Side-chain swaps in a nanobody against a bacterial DUF1653 protein

A lysine on a loop of the target stood out at this site, offering the nanobody both a charged side chain and a backbone to hydrogen-bond with. The target was a bacterial DUF1653 domain-containing protein. Every structure and binding outcome here came from prediction, and none was measured.

Target sequence: MIGGTYRHFKGNLYKVLAVAKHSETEARMVVYQKLYGEQDVWVRPYDMFLDMKETPEGFVKRFQLIQEI

Starting nanobody: QWQLVESGGGLVQAGGSLRLSCTASGFTFSKLLLAWYRQTAGNEREWVALITDRGYILYAKSVKGRFTISRDNAKNTVYLQMNSLKPEDTAVYYCATRDVDSDEDADMHWGQGTPVTVSS

Predicted structure:
């Protein structure tokens, strides 16, 4: 996971930088960076990063690991 | 309005090569993430390759080492050089794009497709 390159199901490309803990809720948060545009850094709850999305063509991973470190 | 036009598809023998092109109009091309997908009858579209506006490139495992994606921002064109073609590469190939400033959940824009047939 950490250092991996992921393709979002809507076609965007991201790199996971870290898994962090939210200081108030203690939830695990995936820290990831856009590999496009301004290359800004985002966070998402761990379980939401790994979830499946329903599409007209079936269930797909929200973020699919394409390349490990 | 916007338009994506693929070309370069056709019939080729196994082991051969084809170069696909996709010309985009009605976009700010330098702000596009560009991708190639392919689809066989009765199946979902399969991602093949992508190139971001920052020059990051990624390939599906099935094509890595055989296909090369590139972009020419001056010509508003993305290319897919397909070498060492196999019958399994037979599909309709689609150019797809999204603006890098669009919302995460925005759909991609799709071309109409160019058919590729690889005979054994």
């Amino acid at each position: 996971m950490i250092g991996g390159t992921y393709r979002h199901f809507k076609g965007n490309l991201y790199k996971v930088l870290a898994v962090a803990k939210h200081s108030e809720t203690e939830a695990r948060m995936v820290v990831y960076q856009k590999l496009y545009g301004e290359q800004d850094v985002w966070v998402r709850p761990y379980d939401m990063f790994l979830d499946m999305k329903e599409t007209p063509e079936g269930f797909v991973k929200r973020f699919q690991l394409i390349q490990e470190i | 309005q916007w338009q994506l036009v693929e070309s370069g598809g056709g019939l080729v023998q196994a082991g051969g090569s084809l170069r696909l092109s996709c010309t985009a109009s009605g976009f700010t091309f330098s702000k596009l993430l560009l991708a190639w997908y392919r689809q066989t009858a009765g199946n979902e579209r399969e991602w093949v390759a992508l190139i971001t506006d920052r020059g990051y490139i990624l390939y599906a495992k099935s094509v890595k080492g055989r296909f090369t994606i590139s972009r020419d921002n001056a010509k508003n064109t993305v290319y897919l050089q397909m070498n060492s073609l196999k019958p399994e590469d037979t599909a309709v190939y689609y150019c797809a794009t999204r603006d890098v400033d669009s919302d995460e959940d925005a759909d991609m824009h799709w071309g109409q497709g160019t058919p590729v047939t690889v005979s054994s």

Numbering ran sequentially along each chain, without an antibody scheme. That lysine, target K10, faced the binder's CDR3 loop, as did target H8, N12 and R44. The binder's CDR2 lay over target L13 and the loop from L35 to Q39, while framework residues Y37 and W47 met target R7. Each step made one swap in the current lead, the best design up to that point.

Step 1. E104I, in CDR3, ranked worse than the starting design. The glutamate had rested against target H8, hydrogen-bonded to it and formed a salt bridge with target R44. With isoleucine, the nanobody could not be placed reliably. A hydrocarbon side chain could supply neither polar interaction, which probably explained the setback.

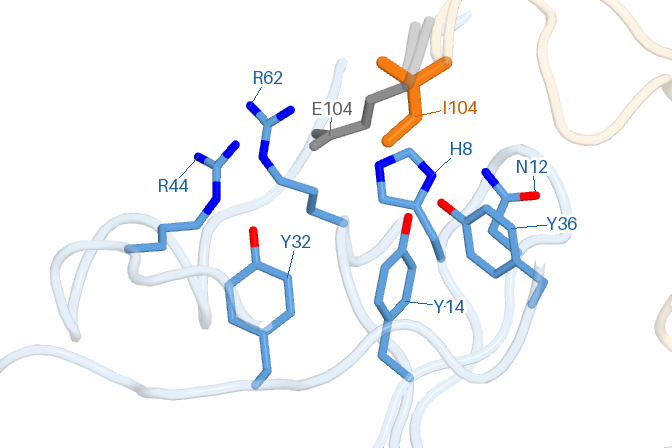
E104I is shown with the old side chain in gray, the new one in orange, and target residues including H8, Y14 and R44 in blue. These views use one predicted model apiece and draw its polar contacts as dashes; the text counts only contacts that most of the models share.

Step 2. D105G, at the next CDR3 position, was predicted to diminish binding. The aspartate had only grazed target K10, so its contacts hardly explained why the variant lacked a dependable pose. Glycine may have loosened the loop, or the negative charge may have been missed.

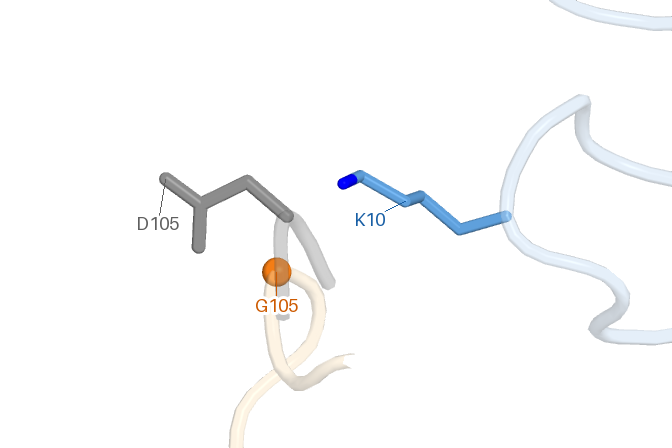
D105G is shown beside target K10.

Step 3. With E104D, the modelled interaction got weaker, and no trustworthy complex emerged. Aspartate kept the charge but was shorter by a methylene group. Reaching target H8 and R44 therefore seemed to depend on glutamate's length as well as its acidity.

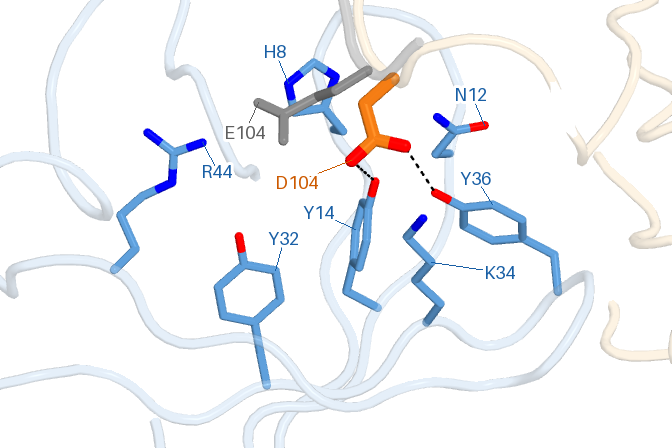
E104D appears among target residues including H8, Y14 and R44.

Step 4. R54L, in CDR2, ranked better and became the current lead. Arginine had lain against target Y36 and Q39 and hydrogen-bonded to the backbone of target G37. Leucine gave up that bond but kept the packing. Plausibly, a compact nonpolar side chain covered the tyrosine ring without the cost of pinning down a long, charged one.

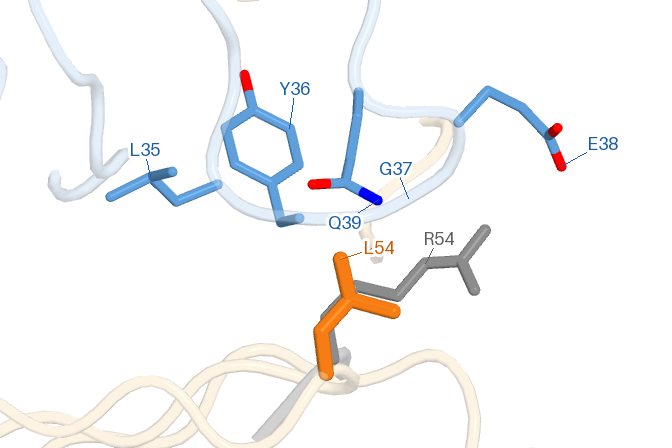
R54L is shown with the target loop that includes Y36, G37 and Q39.

Step 5. L54Y, at the same position, made the modelled interaction far weaker. Leucine's fit against target Y36 and Q39 gave way to an uncertain placement of the binder. Since flexible arginine had also fitted here, the broad, rigid ring was the likely difficulty. L54 stayed.

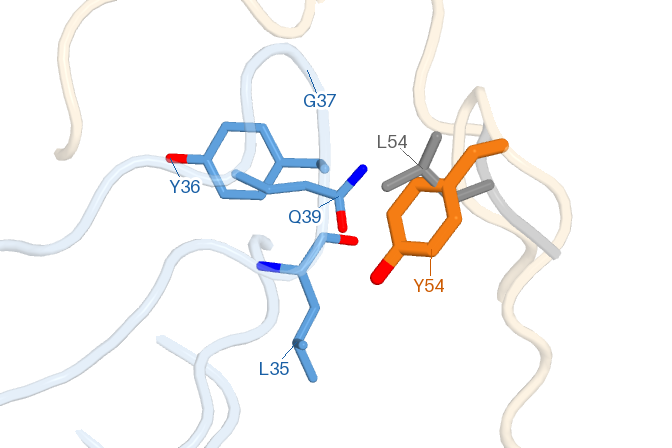
L54Y appears alongside target L35, Y36, G37 and Q39.

Step 6. L50F, at the start of CDR2, ranked worse. Leucine had nestled against R7 and L13 on the target's strands, whereas the phenylalanine variant had no convincing pose. Both side chains were hydrophobic, which suggested a problem of size or shape.

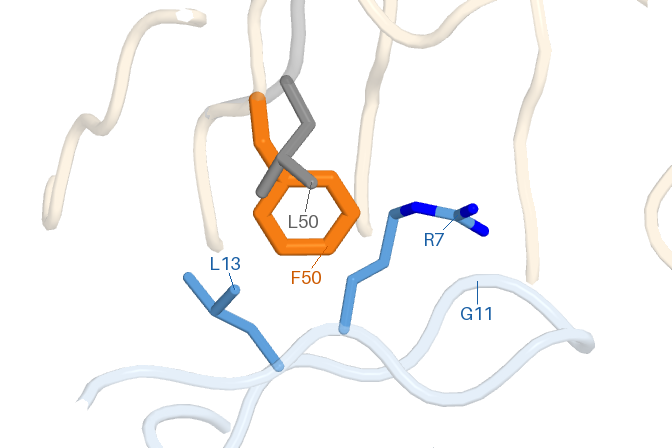
L50F is drawn with target R7, G11 and L13.

Step 7. A106N, in CDR3, was predicted to diminish binding sharply. Alanine had scarcely reached target K10, yet with asparagine the complex could not be modelled with confidence. The contacts did not explain a loss this large.

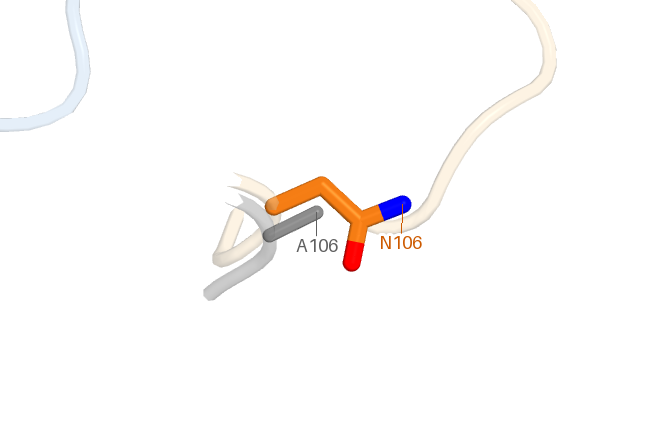
A106N is shown with no target residue near enough to draw.

Step 8. D53T, in CDR2, ranked far worse. Aspartate had leaned on target Y36 and hydrogen-bonded to the backbone of target G37, while threonine left the binding mode unresolved. Its branched shape and neutral hydroxyl may have been poor substitutes for a carboxylate against that loop.

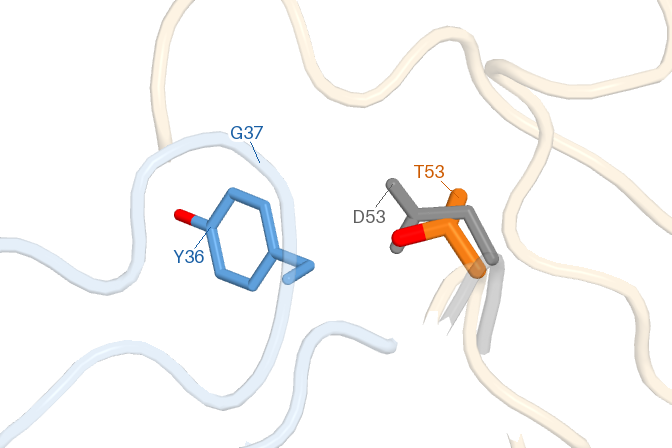
D53T is shown next to target Y36 and G37.

Step 9. D105E left the ranking essentially unchanged. Where aspartate had brushed target K10, the longer glutamate touched target F9 and formed a salt bridge with target R62. The new contacts brought no evident benefit, perhaps because surface charges pair with water almost as readily as with each other. The current lead kept D105.

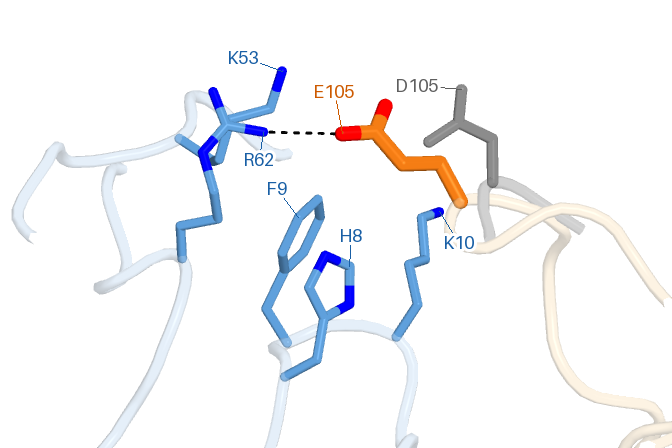
D105E appears with target residues including F9, K10 and R62.

Step 10. With R98T, in CDR3, the modelled interaction became much weaker. Arginine had pressed against target K10 and N12, hydrogen-bonding to the backbone of the former and also to the latter. The variant had no reliable pose, and threonine, short and uncharged, was presumably unable to span that gap.

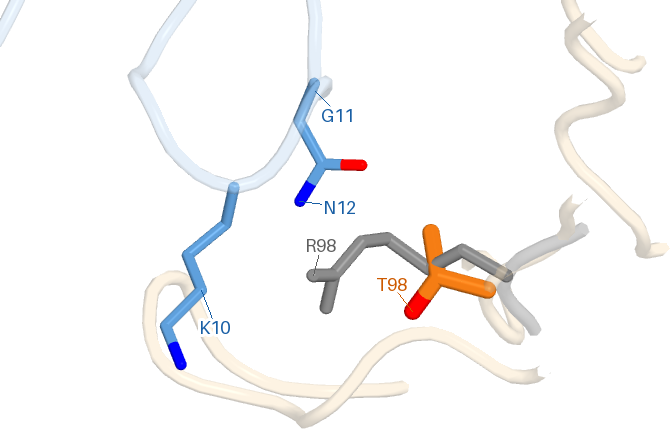
R98T is shown with target K10, G11 and N12.

Step 11. A106E ranked about level with the current lead and was not carried forward. Like alanine, glutamate made only glancing contact with target K10. That a larger side chain was tolerated argued against simple crowding as the reason for the asparagine result.

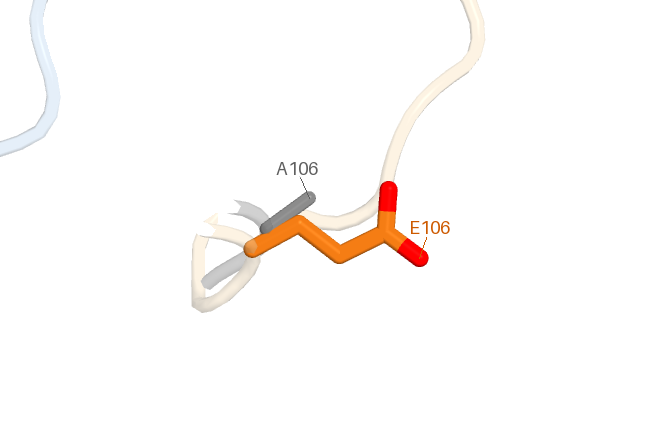
A106E appears without target residues, none being close enough to draw.

Step 12. R98Q was predicted to diminish binding greatly, and it yielded no credible complex. Glutamine was longer than threonine and could donate hydrogen bonds, but apparently it could not stand in for arginine at target K10 and N12. Further reach, a positive charge or both seemed necessary.

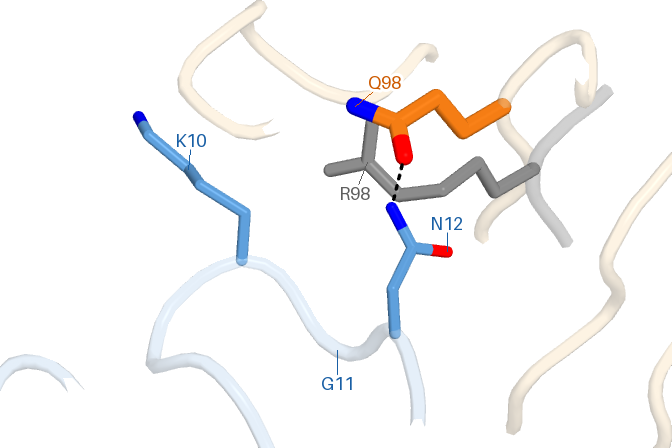
R98Q is drawn beside target K10, G11 and N12.

Step 13. R98H ranked worse, and the binder's placement was again uncertain. Histidine's ring, shorter than arginine and mostly neutral at physiological pH, was probably ill suited to bonding with target N12 and the backbone of target K10.

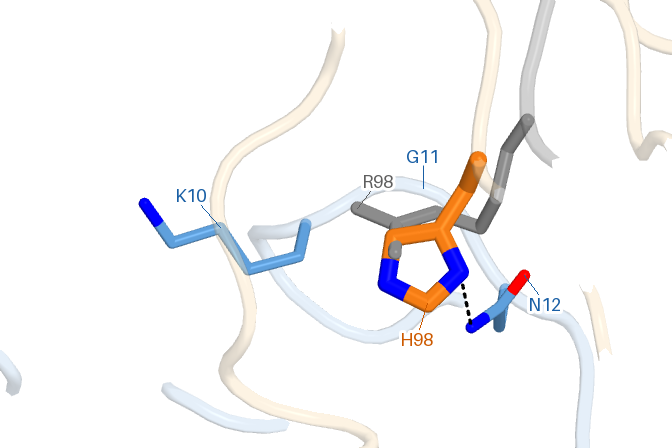
R98H is shown near target K10, G11 and N12.

Step 14. T52I, in CDR2, weakened the modelled interaction severely. In the current lead, threonine sat against target L13 and Y36 and hydrogen-bonded to the backbone of target L35. The isoleucine variant had no dependable pose of its own. It kept the branching but traded the hydroxyl for more hydrocarbon, likely leaving that backbone without a partner.

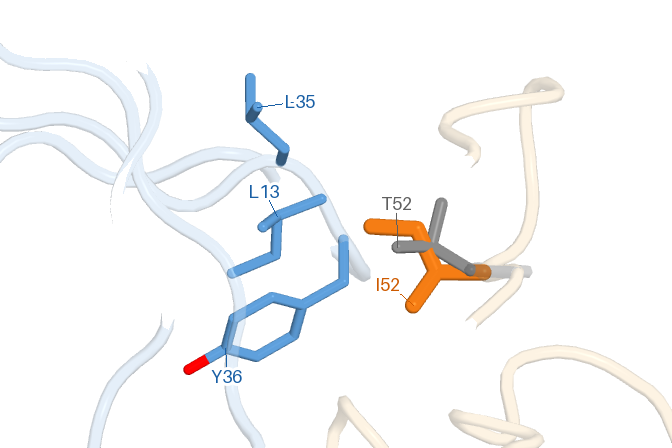
T52I is shown with target L13, L35 and Y36, the variant laid onto the earlier design's pose.

Step 15. R98K ranked far better and joined L54 in the current lead. Lysine preserved the hydrogen bonds to target N12 and the K10 backbone, and still lay against N12, though no longer against K10. Elsewhere, binder L33 picked up packing with target N12, and binder E104 gained a hydrogen bond to target Y14. Together, the swaps at 98 suggested a need for a long, positive donor, with the slimmer lysine perhaps letting its neighbours settle closer.

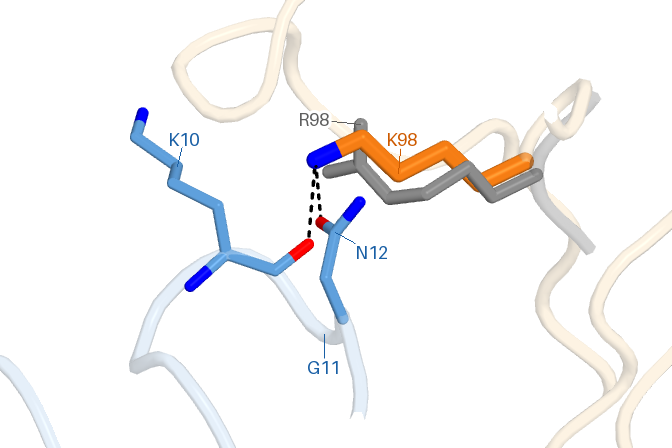
R98K appears with target K10, G11 and N12.

Step 16. L58V, in CDR2, was predicted to boost binding and was carried forward. Leucine had contacted target T5, I66 and Q67. Valine kept I66 and exchanged the polar neighbours for target L13, while binder M108 came to rest on target G11. The smaller side chain seemed to match the hydrophobic patch on these strands more closely.

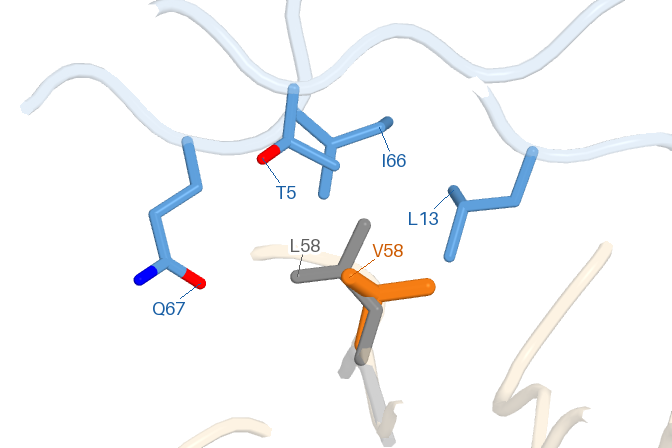
L58V is shown among target T5, L13, I66 and Q67.

Step 17. With Y56R, also in CDR2, the modelled interaction got weaker. Tyrosine had covered target L35, whereas arginine hydrogen-bonded to target T5 instead, and binder T52 lost its own packing against L35. The new polar contact apparently did not repay uncovering that leucine, and Y56 stayed.

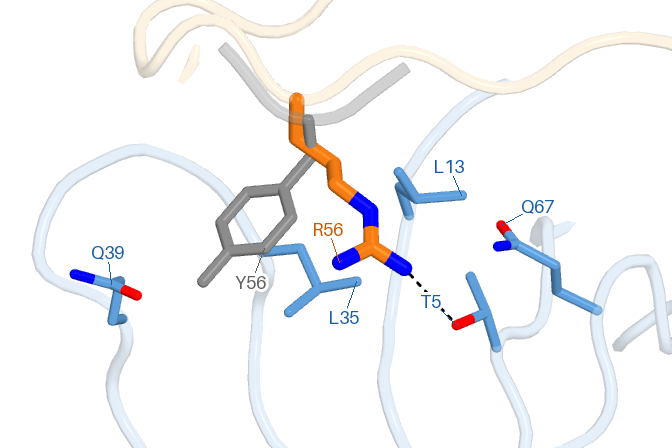
Y56R is drawn with target residues including T5, L13 and L35.

The best design overall was the lead from step 16, carrying R54L, L58V and R98K. It ranked far better than the start, and its interface was predicted with confidence.

Final nanobody: QWQLVESGGGLVQAGGSLRLSCTASGFTFSKLLLAWYRQTAGNEREWVALITDLGYIVYAKSVKGRFTISRDNAKNTVYLQMNSLKPEDTAVYYCATKDVDSDEDADMHWGQGTPVTVSS

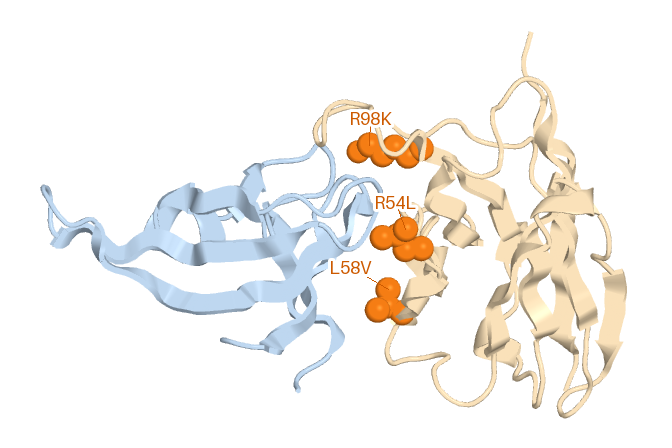
The whole final complex is shown with the target in pale blue, the binder in pale orange, and the side chains changed by R54L, L58V and R98K as orange spheres.

So what did this target want from a binder? In CDR3, the predictions favored charged side chains with the reach to meet their partners: lysine at 98 for target N12 and the K10 backbone, and glutamate at 104 for target H8, Y14 and R44. Binder D107 paired with target K10, and framework Y37 and W47 held target R7, although no swap tested those positions.

In CDR2, the predictions favored small polar residues, T52 and D53, bonded to the backbone of the target loop, with well-fitted packing around them. That meant leucine at 50 on target L13, leucine at 54 on target Y36 and Q39, tyrosine at 56 over target L35, and valine at 58 against target L13 and I66.

They disfavored aromatic rings at binder positions 50 and 54, shorter side chains at 98 and 104, isoleucine at 52, threonine at 53 and arginine at 56. Even at the fringe of the interface, where glutamate at 105 or 106 made little predicted difference, glycine at 105 and asparagine at 106 were swaps to avoid.